Side-chain replacements in a minibinder for the zinc finger protein 445 SCAN box

The target is the SCAN box domain of mouse zinc finger protein 445.

Target sequence: RQLFRQLRYHESSGPLETLSRLQELCRWWMRPDVLSKAQMLELLVLEQFLSILPGELRTWVQLHCPESGAEVVALLEELQRDL

Starting binder, the initial reference: MSEEERQAEIRRIERRIMRLEIDIYILMLKQLLAFEDMLRRIIEEEDAGGDEDDEAFTAGAVREFRAVDAALQEEIEETEEELREAEAALAAVS

Predicted starting complex, target first:
Amino acid sequence: RQLFRQLRYHESSGPLETLSRLQELCRWWMRPDVLSKAQMLELLVLEQFLSILPGELRTWVQLHCPESGAEVVALLEELQRDL
Amino acid sequence: MSEEERQAEIRRIERRIMRLEIDIYILMLKQLLAFEDMLRRIIEEEDAGGDEDDEAFTAGAVREFRAVDAALQEEIEETEEELREAEAALAAVS
């Protein structure tokens, strides 16, 4: 609860998307432990970032089957080096 | 300037614009990764058990995130300014 109050203020993600993702995090914390909370958070962050990318770039990133946001950063940095 | 030189300049500016756009996406993803890291650390502290200072730990983690996020946001704004300048240069050559 304190965590959510401290997070609602963040500007960079957009207000409605941030709130929606916080609500999803809350629901995931209440589920049985099929996945760890950290694994669910990592998947949530990855999904959020892929939704931000424009269509062709998103498709190119998805073809590489990234498993984390860090892998997406590495892919984009590689793409930029080839420019 | 010859037409060949003008077209070469146009292509050069277009490549710069593309690089700047990708830079902005990378910086935005780094903001999200910093957010994830903050949440992971808070979750791990809570799961590690029973420290009466969880509220203070959380406030510290949020403060650290805000500093990283603000620095990344400043880089985004600087890169957006460069992007606007490159877009203006493209319009002037076109």

Every structure and every judgment about binding here comes from prediction, not measurement.

The first mutant combines Ala59 to Lys with Val62 to Tyr, and is predicted to bind about as well as the reference. Both positions lie on the binder's second helix, where neither original residue has a steady contact with the target. The mutant's pose is too uncertain to show what the new side chains do, and the reference stays.

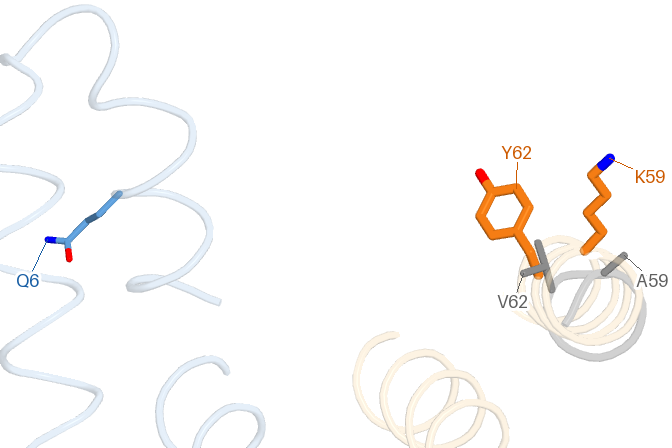
Val62 to Tyr and Ala59 to Lys with target Gln6, showing old side chains in gray, new ones in orange and the target in blue. Here and below, any dashes link polar atoms that lie close in one sampled model; the description keeps to bonds found in a majority of the models.

Arg19 to Ile with Tyr25 to Val gives a poorer predicted binder. On the reference's first helix, Arg19 makes a backbone hydrogen bond with target Gln80, while Tyr25 lies against target Ile52, Leu53, Pro54 and Leu57. Valine may be too short to cover that nonpolar patch, but the mutant cannot be placed reliably, and either replacement could be responsible.

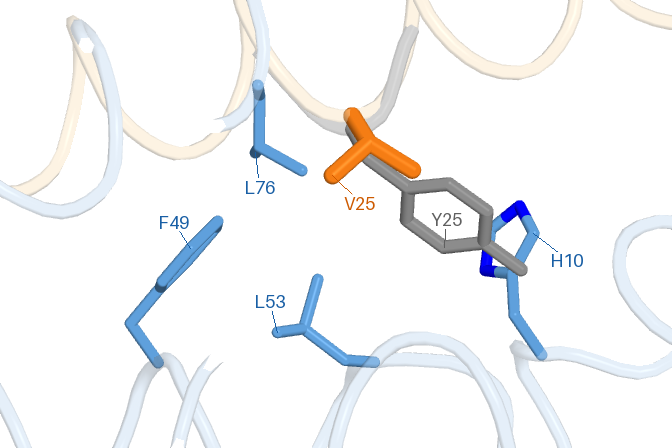
Tyr25 to Val with target His10, Phe49, Leu53 and Leu76, the old binder overlaid on the new pose.

Pairing Met28 to Arg with Leu39 to Tyr makes little difference in silico. Binder Met28 rests on target Ile52, whereas the arginine only grazes target Phe49. Tyrosine at 39 keeps leucine's contact with target Leu41. New contacts elsewhere on the first helix, with target Glu42, Gly69 and Gln80, may offset the loss at 28. Neither replacement is kept.

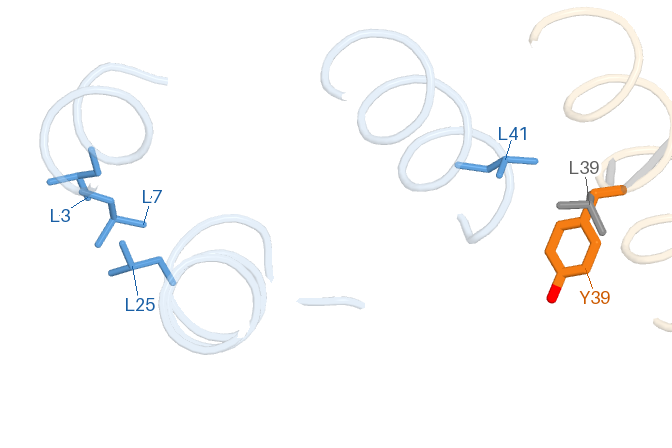
Leu39 to Tyr with target Leu3, Leu7, Leu25 and Leu41.

Tyr25 to Trp, made alone, is expected to hurt slightly. The larger ring may fit less comfortably than tyrosine around target Leu53 and Pro54, although there is no dependable pose to confirm this.

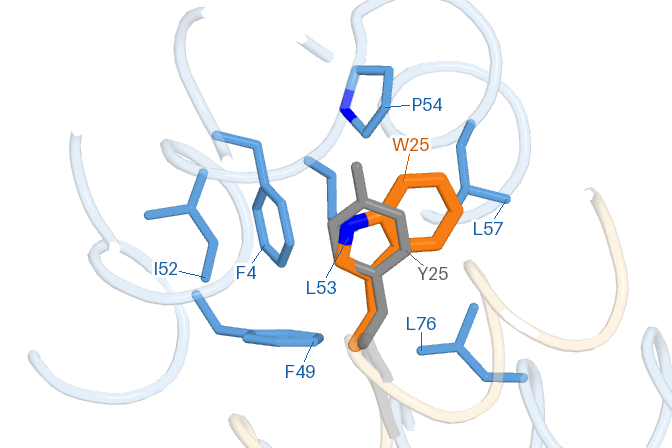
Tyr25 to Trp among target residues including Ile52, Leu53, Pro54 and Leu57.

With Tyr25 to Leu and Phe65 to His, predicted binding is about unchanged, and the reference stands. Leucine retains target Leu53 and Pro54 but gives up Ile52 and Leu57, and binder Leu29 picks up the Ile52 contact. Position 65, on the second helix, has no steady partner in either form. An aromatic ring at 25 therefore seems dispensable.

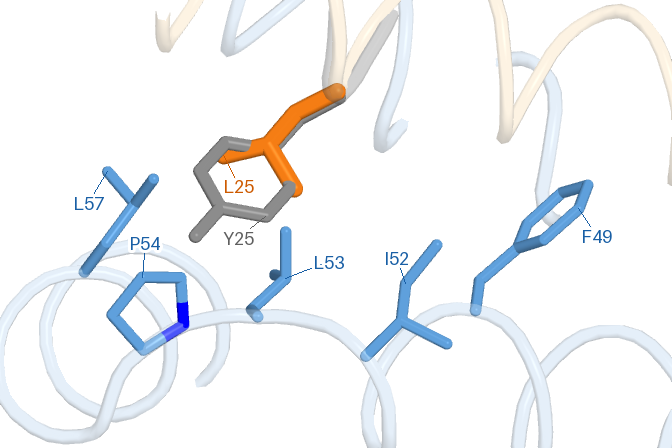
Tyr25 to Leu with target Phe49, Ile52, Leu53, Pro54 and Leu57.

The mutant carrying Arg19 to Lys and Phe35 to Leu is a better predicted binder and becomes the reference. Lysine preserves the backbone hydrogen bond with target Gln80 and adds packing against Gln80 and Leu83, a role that suits its flexible hydrocarbon stem. Binder Phe35 only brushes target Leu22, and its successor has no lasting contact. The added packing is a plausible cause, but the two replacements are not tested separately.

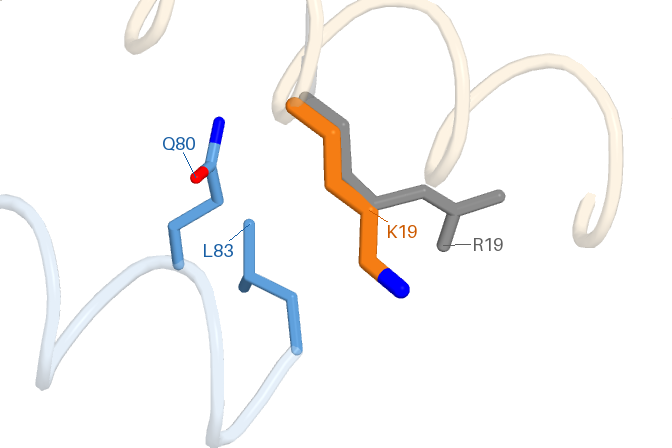
Arg19 to Lys beside target Gln80 and Leu83.

Asp23 to Gln outperforms the reference in silico and is carried forward. Both residues, one helical turn from binder Lys19, form a hydrogen bond to target Gln80, so the contacts alone do not explain the gain. A longer, neutral amide that can both donate and accept may reach its partner more easily, or cost less to remove from water.

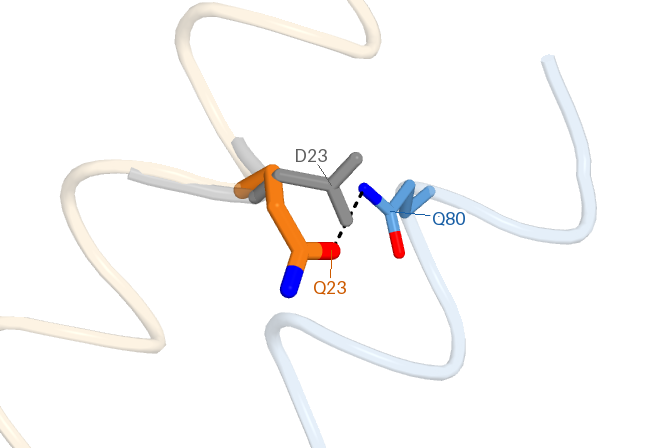
Asp23 to Gln with target Gln80, the old binder overlaid on the new pose.

Asp47 to Glu together with Arg66 to Gln is expected neither to help nor to hurt. In the reference, Asp47 sits at the far end of the first helix against target Val34, while the glutamate just reaches target Lys37. Position 66, on the second helix, has no steady contact either way. The pose shifts, gaining contacts with target Phe4 and Leu7 and losing some with Phe49 and Leu41, apparently an even trade. The reference is retained.

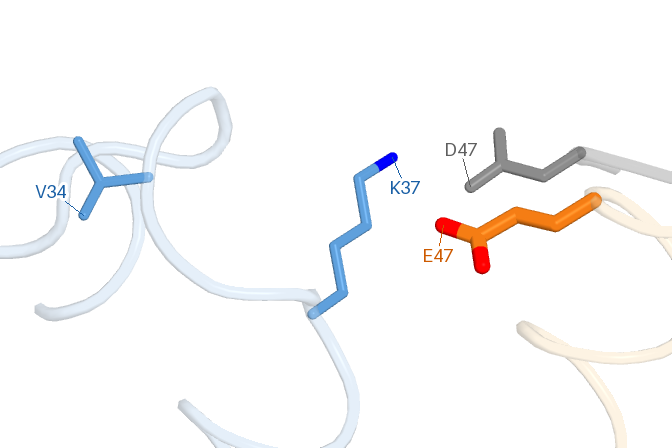
Asp47 to Glu with target Val34 and Lys37.

Lys30 to Leu leaves predicted binding about level and is not adopted here. A salt bridge to target Glu77 gives way to a faint contact with target Val73, and the binder shifts. The ion pair appears to be nonessential, as is common where water competes for the charges.

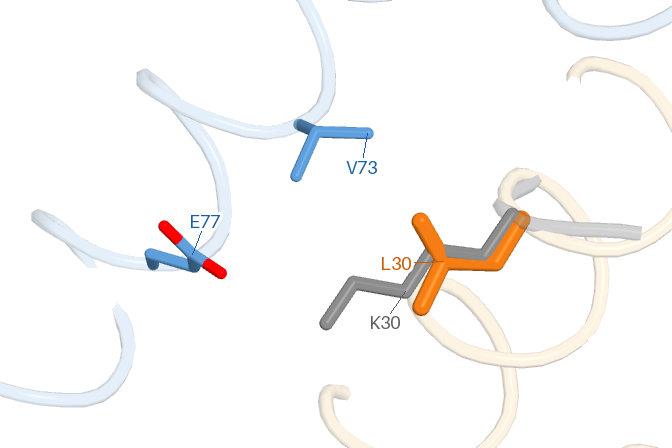
Lys30 to Leu with target Val73 and Glu77.

A mutant with Arg11 to Glu and Met18 to Leu roughly matches the reference in silico and does not displace it. The charge reversal falls at a position with no steady target contact. At 18, leucine meets target Leu83 more lightly than methionine does, which suggests some tolerance at this edge of the interface.

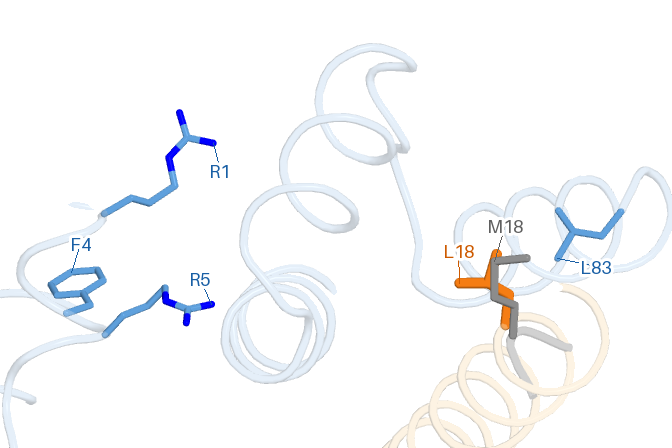
Met18 to Leu with target Arg1, Phe4, Arg5 and Leu83.

Glu36 to Gln is predicted to bind far worse. Binder Glu36 lies against target Leu41 and Val45, close to the like charge of target Glu42, so a neutral residue of similar shape might seem attractive. Yet the mutant has no well-defined pose. The carboxylate appears to matter, for a reason the contacts do not reveal.

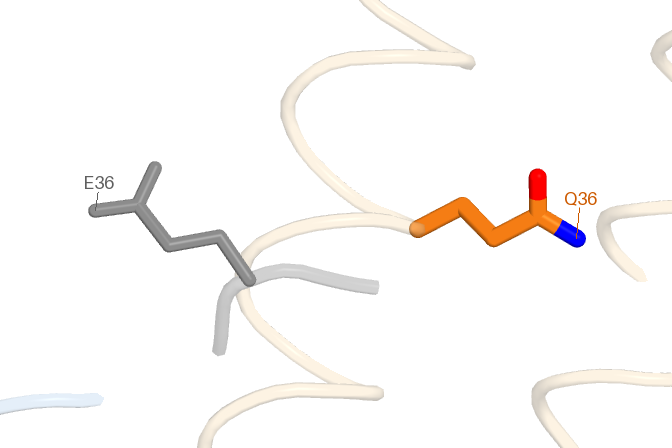
Glu36 to Gln, with the old binder overlaid on the new pose.

Combining Gln23 to Tyr with Leu33 to Asn yields a much poorer predicted binder. Tyrosine leans on target Gln80 but loses the hydrogen bond. Asparagine keeps leucine's contact with target Gly69, hydrogen-bonds to that residue's backbone and also meets target Phe49. The new bond may not repay the cost of burying an amide in nonpolar surroundings, though the loss could equally come from position 23.

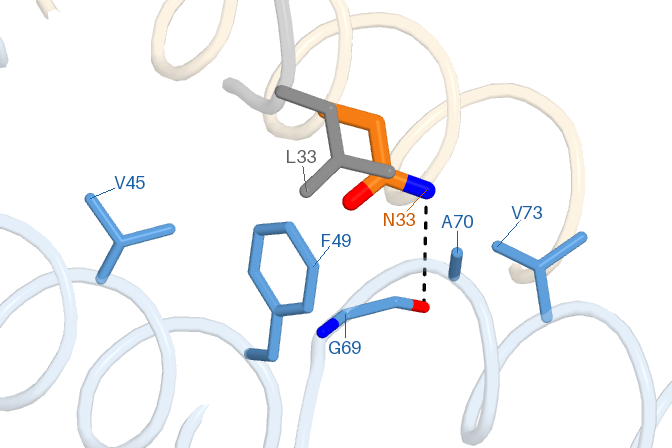
Leu33 to Asn with target Val45, Phe49, Gly69, Ala70 and Val73.

Gln31 to Trp underperforms in silico. The glutamine has no steady target contact, whereas tryptophan settles against target Leu19. The pose shifts, bringing binder Met28 onto target Pro15 and binder Leu32 onto target Leu19. The added contacts may come at the price of a less favorable placement of the whole helix.

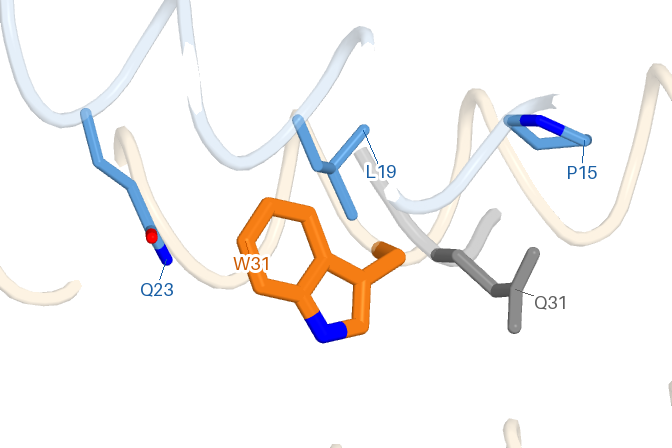
Gln31 to Trp with target Pro15, Leu19 and Gln23.

With Lys30 to Leu and Asp47 to Glu together, the mutant is expected to be a slightly stronger binder, and both enter the reference. Leucine again forfeits the salt bridge to target Glu77, but now sits against target Val73, a good nonpolar match. Position 47 exchanges target Val34 for a glancing contact with Lys37. Neither earlier mutant bearing one of these replacements shows a gain, so the small benefit may depend on the pairing.

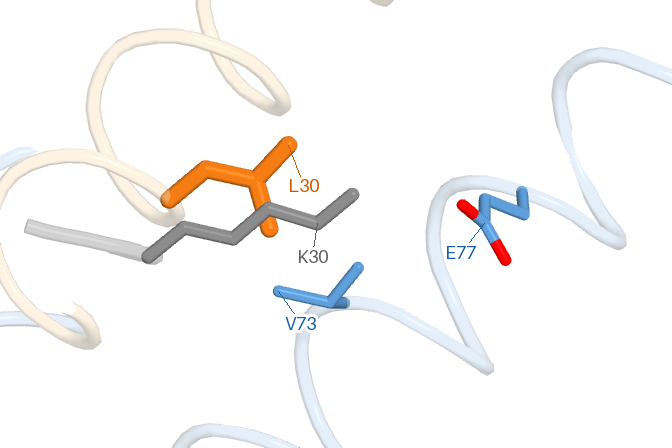
Lys30 to Leu beside target Val73 and Glu77.

Lys19 to Trp plus Tyr25 to Ile is predicted to bind slightly worse. Tryptophan keeps most of lysine's contacts but lacks the hydrogen bond that lysine makes in this reference to the backbone of target Leu83. Of tyrosine's target partners, isoleucine retains only Pro54. Either loss could matter, but the earlier valine and leucine mutants hint that branching next to the backbone suits position 25 poorly.

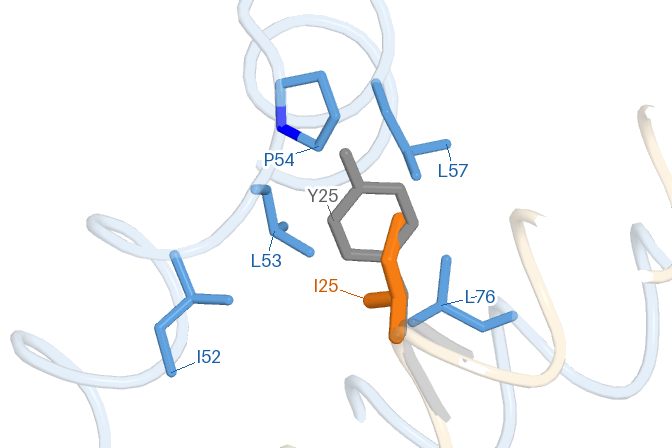
Tyr25 to Ile with target Ile52, Leu53, Pro54, Leu57 and Leu76.

The mutant with Leu33 to Val and Glu36 to Arg is expected to be a far weaker binder. In the reference, Leu33 only skims target Ala70, while Glu36 rests on target Leu41 and Val45. Arginine could in principle pair with target Glu42, but no reliable pose emerges. The result fits a need for glutamate at 36, although valine may contribute.

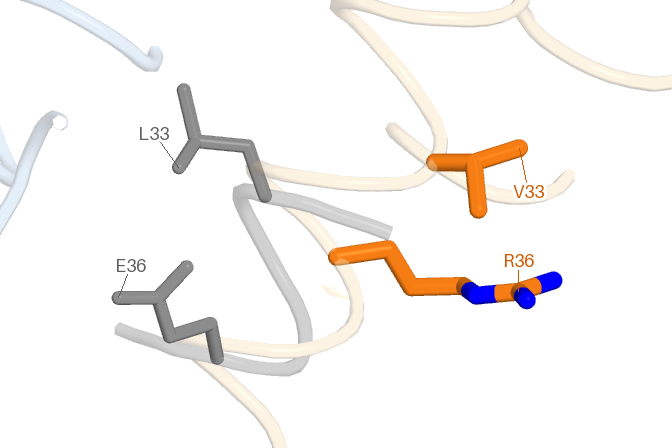
Glu36 to Arg and Leu33 to Val, with the old binder overlaid on the new pose.

Leu29 to Gly with Arg66 to Gln produces a far better predicted binder, and both are kept. Binder Leu29 presses against target Phe49, Val72 and Val73, whereas glycine scarcely reaches Phe49 and Val73. Position 66 loses a marginal contact with target Leu16. These losses do not explain the gain, though removing bulk may let the helix seat more comfortably. The earlier neutral mutant containing Arg66 to Gln points toward glycine as the cause, without isolating it.

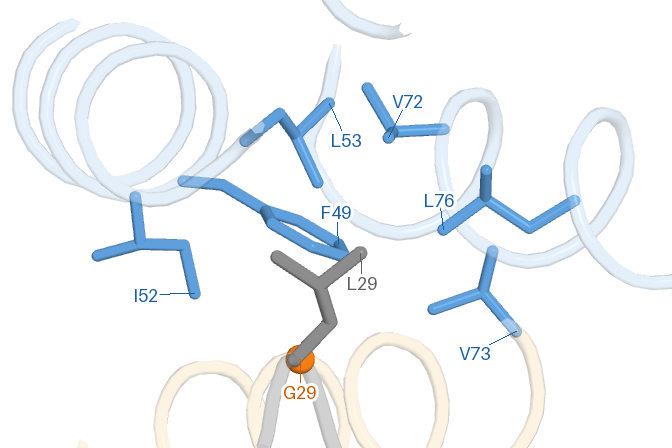
Leu29 to Gly with target Phe49, Ile52, Leu53, Val72, Val73 and Leu76.

This mutant is the best of the series, with a confidently modelled interface, and is predicted to bind far better than the starting binder. It carries Arg19 to Lys, Asp23 to Gln, Leu29 to Gly, Lys30 to Leu, Phe35 to Leu, Asp47 to Glu and Arg66 to Gln.

Final sequence: MSEEERQAEIRRIERRIMKLEIQIYILMGLQLLALEDMLRRIIEEEEAGGDEDDEAFTAGAVREFQAVDAALQEEIEETEEELREAEAALAAVS

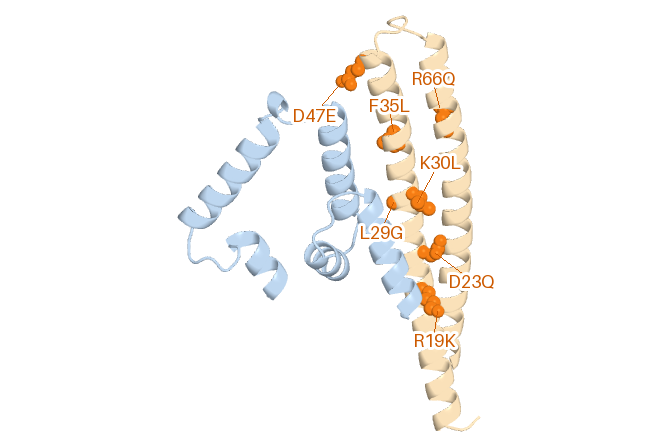
The final complex, with the target pale blue, the binder pale orange and side chains that differ from the start as orange spheres.

The predictions favor a binder that lays one long helix across a largely nonpolar surface. Binder Ile22 and Ile26 cover the region around target Leu76, binder Tyr25 covers target Leu53, Pro54 and Leu57, and binder Met28 meets target Ile52. Leucines at 30, 32, 33 and 39 meet target Val73, Phe49, Gly69 and Leu41, respectively, while binder Met18 and Ile43 support the edges. Amid these bulky groups, the best design has glycine at 29. Polar residues have particular places: lysine at 19 and glutamine at 23 beside target Gln80, and glutamate at 36 despite the neighboring negative charge.

The predictions disfavor glutamine at 36, tryptophan at 31 and, mildly, tryptophan at 25, where leucine appears acceptable. With less certainty, because the evidence comes from paired replacements, they also disfavor arginine at 36, tyrosine at 23, asparagine at 33, and valine or isoleucine at 25.